The target is the ribonuclease VapC from Bacteria, and the starting binder is a nanobody.

Target sequence: MENRVVIDTSVFLAILLQENDAKQYRQALLDIHKALVSSATMVEMYIVVSHRLGAEGIILLNQMLASDLFEVKSVTPEQAEIAQNGYLRYGKGRDPAGLNFGDLFSYALAKQEDLPLLFKGFDFSKTDLQSAL

Starting binder sequence: QVQLQESGGGLVQAGGSLRLSCAASGSDLAQGNAGWYRQAPGKQREFVAISYKEGPPYAGSVKGRFTISRDNAKNTVYLQMNSLEPEDTAVYYCNVFEKGVLYWGQGTQVTVSA

Backbone model:
Amino acid sequence: MENRVVIDTSVFLAILLQENDAKQYRQALLDIHKALVSSATMVEMYIVVSHRLGAEGIILLNQMLASDLFEVKSVTPEQAEIAQNGYLRYGKGRDPAGLNFGDLFSYALAKQEDLPLLFKGFDFSKTDLQSAL
Amino acid sequence: QVQLQESGGGLVQAGGSLRLSCAASGSDLAQGNAGWYRQAPGKQREFVAISYKEGPPYAGSVKGRFTISRDNAKNTVYLQMNSLEPEDTAVYYCNVFEKGVLYWGQGTQVTVSA
């Protein structure tokens, strides 16, 4: 089996904005055959990138997403159920993980696929997901 | 570690042609998406072309006149620019997305005189 992960919005943003810690995410991706991304995560990325970087940012994001590295996955009813359970366990206001609405789609995809998640920050580190770092 | 070097710019009269090259080192362009962007003085950088495997998109202003291509054996991406117009005057930048990283070149000047 080829090495596969799910990737969260925070990592895409770190790469596009050339944030100080982007190097570690780039290195993690060197060993990855496929990075799965939720279609809901794509919506979030388009909104944030449009706001932060404008039209050029959207073109750059599309250039990244067109790579063979990424595989976009639809949100399914099974994922919605997993997300609901994830919210009950780890949601904002319920747990130190504090998963917000957007986080739940990355969570659900990683749980459904039984894959580690590549993310930035603390939210997911306090859940039952494996980190891809 | 990845470095991109553009070349092939210069001064050309309207209606002329130029071929820009972008050579990569420390990277394998066969594994990534490469693109060309340009920036005219006092303007924002704008998209020109991207080398997608399923067919390259072009900016509307250059469609039919410019062709992006690559030579993976030489680790180089090209922009063939035909029927040049003064409005094409800009610094042209290449970039590549490879394994989660977006790299930019230093740029090459293209000047199209009337």

Every structure and every outcome below is computed, not measured: a model's estimate of how well each design would bind.

## Round 1: N33D and K99F

Following N33D and K99F, how does the binder compare with the current lead, here the starting design, in its predicted binding to the target? It is predicted to bind worse, so the starting design stays in the lead. The binder's N33, in CDR1, holds the target's Q63 twice: its backbone hydrogen-bonds to Q63, and its side chain hydrogen-bonds to the Q63 backbone. K99, in CDR3, packs against the target's L30. With both substitutions made, the model offers no placement it trusts, so the new contacts cannot be read. One plausible factor is that D33 brings a negative charge where a neutral amide had served, but the pair was changed together and neither can be singled out.

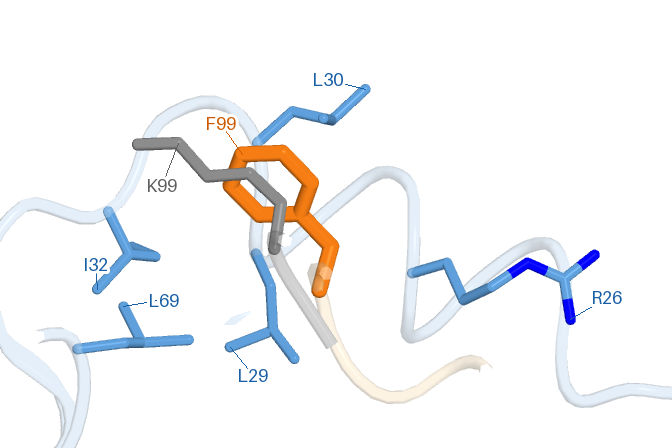
K99F laid onto the earlier design's pose, with the old side chain in gray, the new one in orange and target residues R26, L29, L30, I32 and L69 in blue. These views use one predicted model apiece and draw its polar contacts as dashes; the text follows the consensus of the predictions, so the two can differ.

## Round 2: N33Y and Y52H

Determine whether predicted binding rises after N33Y and Y52H. No, it is expected to fall, and the starting design remains the current lead. N33 again gives up its place beside Q63, this time to a large aromatic ring. Y52, in CDR2, uses its side chain to hydrogen-bond to the backbone of the target's N62 while packing on Q63 and A66. The model does not settle on a reliable pose for either replacement. Tyrosine is much bulkier than asparagine and lacks its amide, which may disturb the pairing with Q63. How much of the loss belongs to H52 is left open.

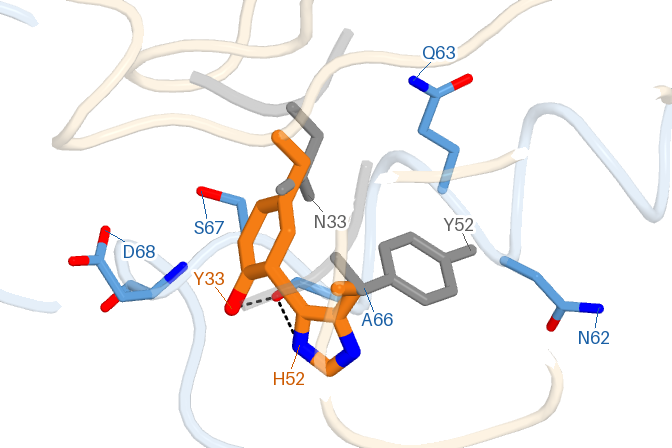
N33Y and Y52H, with target residues N62, Q63, A66, S67 and D68 drawn.

## Round 3: N33S, Y52L and K53Y

Do N33S, Y52L and K53Y render the binder less effective at binding the target? Yes, less effective by prediction, and the current lead is unchanged. In that lead, N33 bonds to Q63, Y52 bonds to the N62 backbone and packs on Q63 and A66, and K53, also in CDR2, forms a salt bridge with the target's D68. Y53 carries no positive charge, so it cannot keep that salt bridge, which may be part of the cost. The rest is hard to apportion, because the modelled position of the altered binder is too uncertain to show what the three new side chains touch.

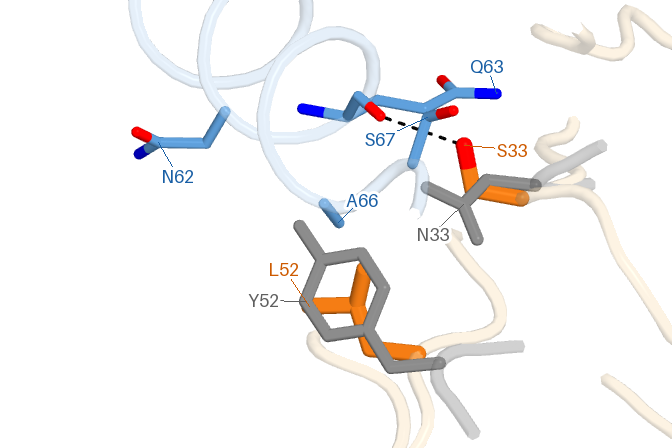
N33S and Y52L, with target residues N62, Q63, A66 and S67 drawn.

## Round 4: I50M, N95A and F97K

Can I50M, N95A and F97K together be regarded as beneficial for engagement of the target? No, the combination is predicted to be detrimental, and the starting design is kept. All three residues face the same stretch of target. I50, in CDR2, packs on Q63; N95, in CDR3, hydrogen-bonds to Q63; F97, also in CDR3, packs on M64 and F70. Alanine's side chain cannot hydrogen-bond, and lysine puts a charge where an aromatic ring had met two hydrophobic residues. Either change could plausibly hurt, but no dependable pose is available to show which matters more.

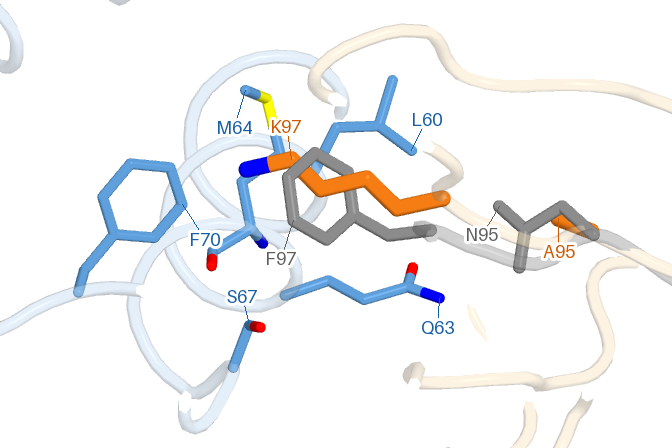
F97K and N95A laid onto the earlier design's pose, with target residues L60, Q63, M64, S67 and F70 drawn.

## Round 5: I50L and L102R

Following I50L and L102R, how does the binder compare with the current lead in its predicted binding? It is expected to bind worse, and the lead does not move. I50 packs on the target's Q63, and L102, in CDR3, packs on L60. I50L is a mild exchange between two hydrophobic side chains of equal size. L102R is a drastic one, setting a positive charge against a leucine, and it looks the likelier source of trouble. That remains an inference, since the two were not separated and the model is unsure how the variant sits.

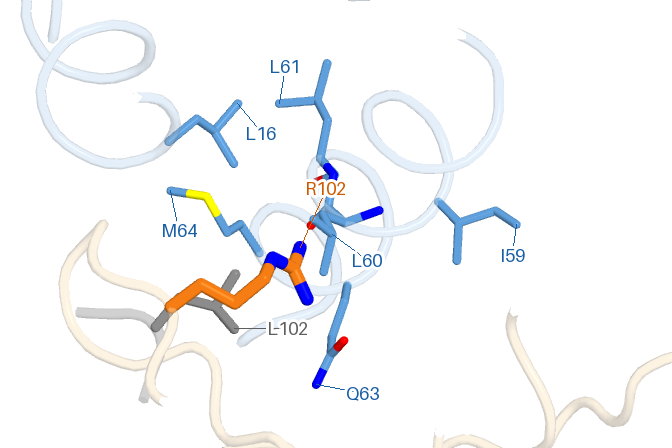
L102R laid onto the earlier design's pose, with target residues L16, I59, L60, L61, Q63 and M64 drawn.

## Round 6: G100V and L102I

Determine whether predicted binding rises after G100V and L102I. Yes, it rises, and this variant becomes the current lead. G100, in CDR3, has no side chain to offer and only grazes the target's I15, R26 and L69. V100 packs on I15, R26, L29, M64 and F70, a largely hydrophobic group. Nearby, K99 gains a side-chain hydrogen bond to the L30 backbone and packs on L69. I102, by contrast, makes only slight contact with L60, where L102 had packed. The contacts therefore point to V100 filling a greasy pocket as the likely benefit, though the two substitutions arrived together.

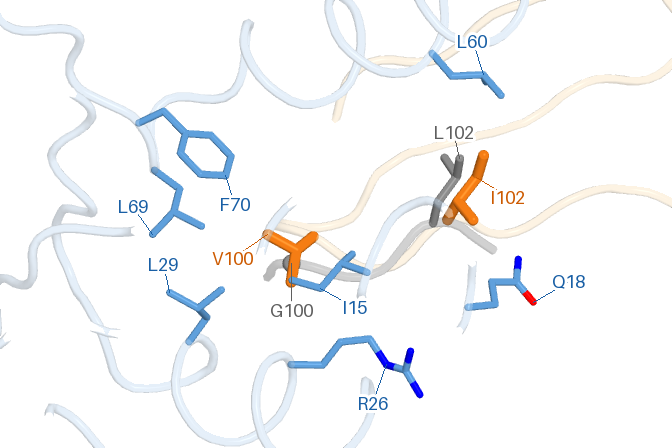
G100V and L102I, with target residues I15, Q18, R26, L29, L60, L69 and F70 drawn.

## Round 7: N33S and K99N

Do N33S and K99N render the binder less effective at binding the target? Yes, far less effective in the model's estimate, so the lead with V100 and I102 stands. In it, N33 keeps both hydrogen bonds to Q63 and also packs on A66. K99 now does more than at the start: its side chain hydrogen-bonds to the backbones of L30 and I32 and packs on L30 and L69. Asparagine is shorter than lysine and uncharged, so it may fail to reach those partners. The new side chains have no trustworthy modelled placement, and the large loss cannot be divided between them.

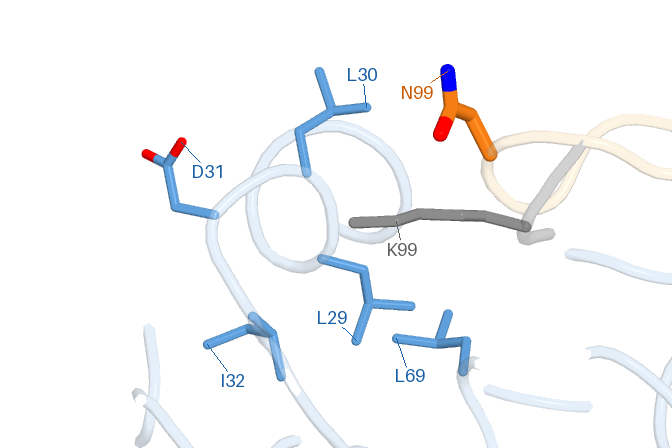
K99N, with target residues L29, L30, D31, I32 and L69 drawn.

## Round 8: K99V

Can K99V be regarded as beneficial for engagement of the target? No, it is predicted to be detrimental, and the current lead keeps K99. Here a single substitution gives a cleaner reading. V99 still packs on L30, but the hydrogen bonds to the L30 and I32 backbones disappear, as does the packing on L69. Valine's side chain cannot hydrogen-bond, so hydrophobic contact alone probably does not repay what lysine supplies.

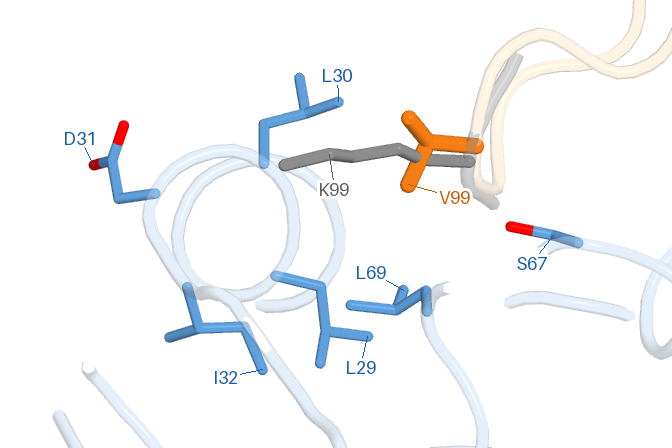
K99V, with target residues L29, L30, D31, I32, S67 and L69 drawn.

## Round 9: G35A, Y52L and N95S

Following G35A, Y52L and N95S, how does the binder compare with the current lead in its predicted binding? It is predicted to bind far worse, and the lead is retained. G35, in CDR1, lightly touches Q63. Y52 hydrogen-bonds to the backbones of N62 and Q63 and packs on Q63 and A66, while N95 hydrogen-bonds to Q63. Serine is polar but smaller than asparagine, and may not reach Q63 in the same way. With three changes at once and no pose worth trusting, the blame stays shared.

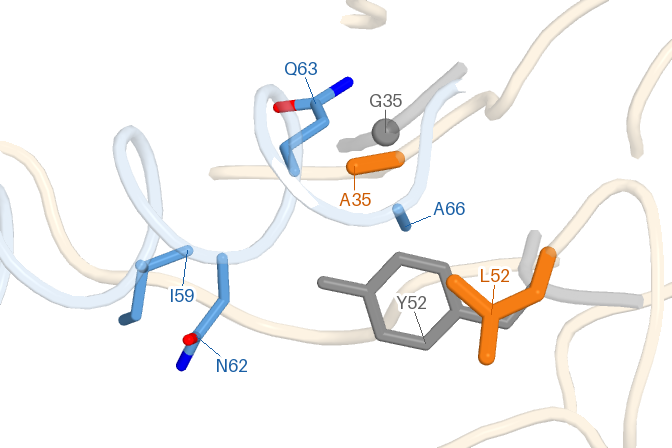
Y52L and G35A, with target residues I59, N62, Q63 and A66 drawn.

## Round 10: Y52L, V96L and V101L

Determine whether predicted binding rises after Y52L, V96L and V101L. No, it stays about flat, and the current lead is not replaced. L52 loses the hydrogen bonds to N62 and Q63 and merely brushes A66. L96, in CDR3, has no lasting contact, where V96 had lightly met Q63. L101, also in CDR3, packs on R26 and L30, where V101 had only skimmed R26. Leucine is larger than valine, so the gain at 101 may offset the losses elsewhere. The result does suggest that Y52 can be given up without a clear penalty, at least in this company.

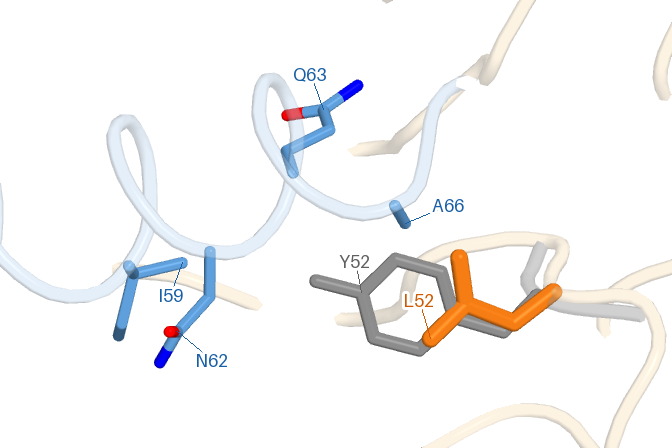
Y52L, with target residues I59, N62, Q63 and A66 drawn.

## Round 11: I50L, Y52L and I102L

Do I50L, Y52L and I102L render the binder less effective at binding the target? No, more effective by prediction, and this variant takes over as the current lead. L50 packs on I59 as well as Q63, whereas I50 reached only Q63. L52 again trades the tyrosine's hydrogen bonds for a faint touch on A66. L102 meets L60 as lightly as I102 did, and the framework residue W104 loses its packing on L60. The one visible gain is hydrophobic contact between L50 and I59, which may drive the improvement, although the substitutions are not tested apart.

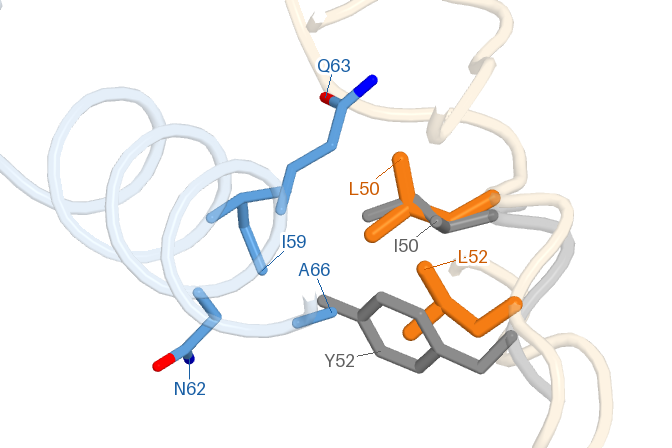
Y52L and I50L, with target residues I59, N62, Q63 and A66 drawn.

## Round 12: N33Y

Can N33Y be regarded as beneficial for engagement of the target? No, it is predicted to be strongly detrimental, and the lead keeps N33. In this lead, N33 is left with one listed contact, the hydrogen bond from its backbone to Q63. Any residue has a backbone, so the side chain must matter in some other way; tyrosine's bulk may prevent the loop from sitting as before. No confident position emerges for Y33, but this time the substitution stands alone, and the large predicted loss belongs to it.

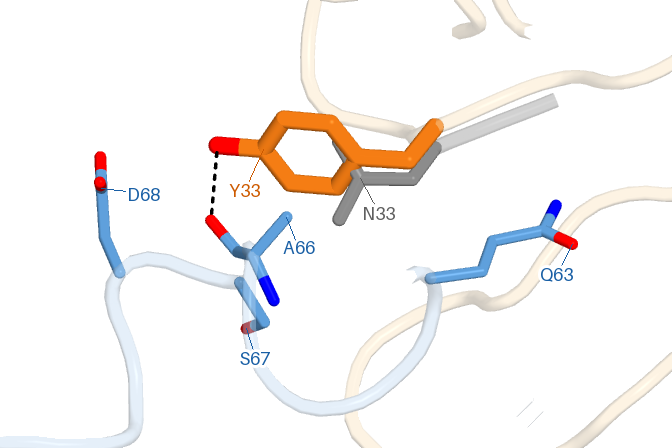
N33Y, with target residues Q63, A66, S67 and D68 drawn.

## Round 13: L50M, L52F and N95Y

Following L50M, L52F and N95Y, how does the binder compare with the current lead in its predicted binding? It is expected to bind far worse, and the lead holds. L50 packs on I59 and Q63, L52 barely meets A66, and N95 hydrogen-bonds to Q63. Y95 is far larger than asparagine and may crowd the space beside Q63. The model cannot place the trio with confidence, so this is only a candidate explanation.

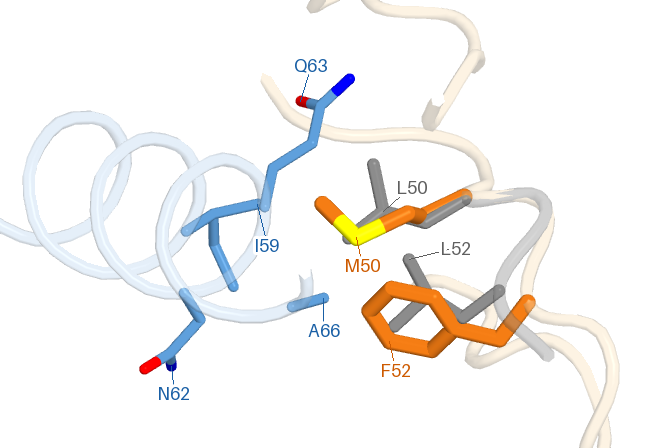
L50M and L52F laid onto the earlier design's pose, with target residues I59, N62, Q63 and A66 drawn.

## Round 14: L50T and L52R

Determine whether predicted binding rises after L50T and L52R. No, it falls a long way, and the current lead is unchanged. T50 loses I59 and keeps only a weak touch on Q63. R52 packs on N62, a contact L52 lacks, yet the pair still fares badly. Threonine is smaller and more polar than leucine, which probably suits I59 poorly, though R52 may share the cost.

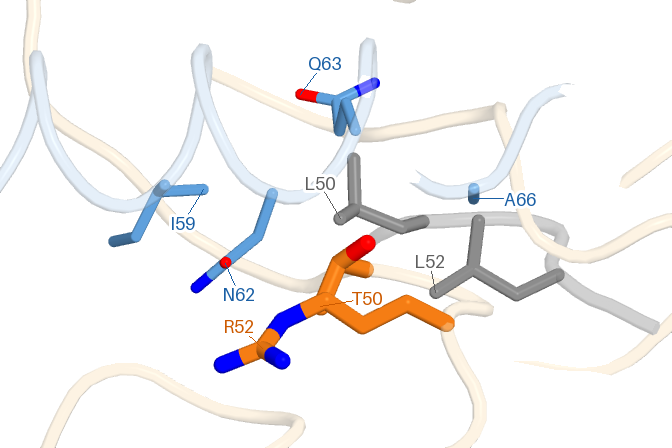
L50T and L52R, with target residues I59, N62, Q63 and A66 drawn.

## Round 15: F97Y

Does F97Y render the binder less effective at binding the target? No, more effective by prediction, and it becomes the current lead. Y97 packs on L60, Q63 and M64, just as F97 did, so its own contacts do not explain the gain. Elsewhere, Q31, in CDR1, newly packs on D68 and hydrogen-bonds to its backbone, while Y37 loses L60 and V101 loses R26. The new Q31 contacts may help, but how F97Y would bring them about is not shown.

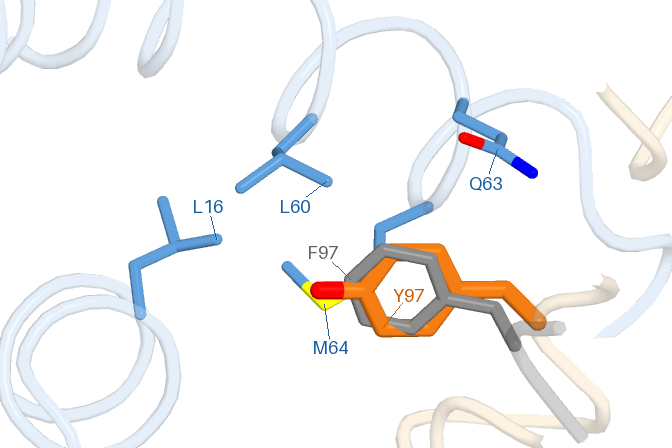
F97Y, with target residues L16, L60, Q63 and M64 drawn.

## What this target wants from a binder

The last lead is the overall best, predicted to bind far better than the starting design, with moderate confidence in its interface. It differs from the start by I50L, Y52L, F97Y and G100V.

Final binder sequence: QVQLQESGGGLVQAGGSLRLSCAASGSDLAQGNAGWYRQAPGKQREFVALSLKEGPPYAGSVKGRFTISRDNAKNTVYLQMNSLEPEDTAVYYCNVYEKVVLYWGQGTQVTVSA

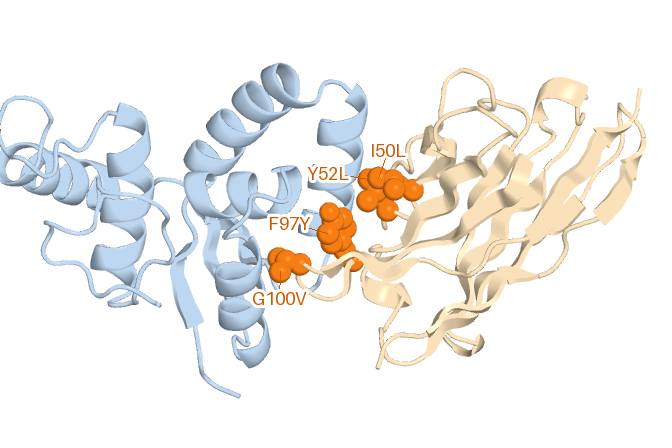
The whole final complex, target in pale blue and binder in pale orange, with the side chains that differ from the start as orange spheres.

The predictions favor a binder that gathers around Q63 and fills the hydrophobic surface beside it. Position 33 is best left as asparagine: tyrosine alone is costly, and aspartate and serine appear only in losing combinations. Position 95 also seems to want asparagine, which bonds to Q63; alanine, serine and tyrosine all sit in losing sets, though never alone.

At position 99, a long, charged lysine is favored, reaching the L30 and I32 backbones. Valine alone does worse, and phenylalanine and asparagine fare no better in company. Position 100 appears to want a compact hydrophobic side chain such as valine, set among I15, L29, M64 and F70. Position 97 favors an aromatic, tyrosine over phenylalanine, while lysine belongs to a losing set.

Position 50 seems to suit leucine against I59, with threonine and methionine doubtful. Position 52 tolerates leucine, so tyrosine's hydrogen bonds there look dispensable. At 102, leucine and isoleucine both appear in leads, while arginine does not. Above all, the predictions advise against placing charge or small polar groups on the hydrophobic patches, and against trading away the asparagines near Q63.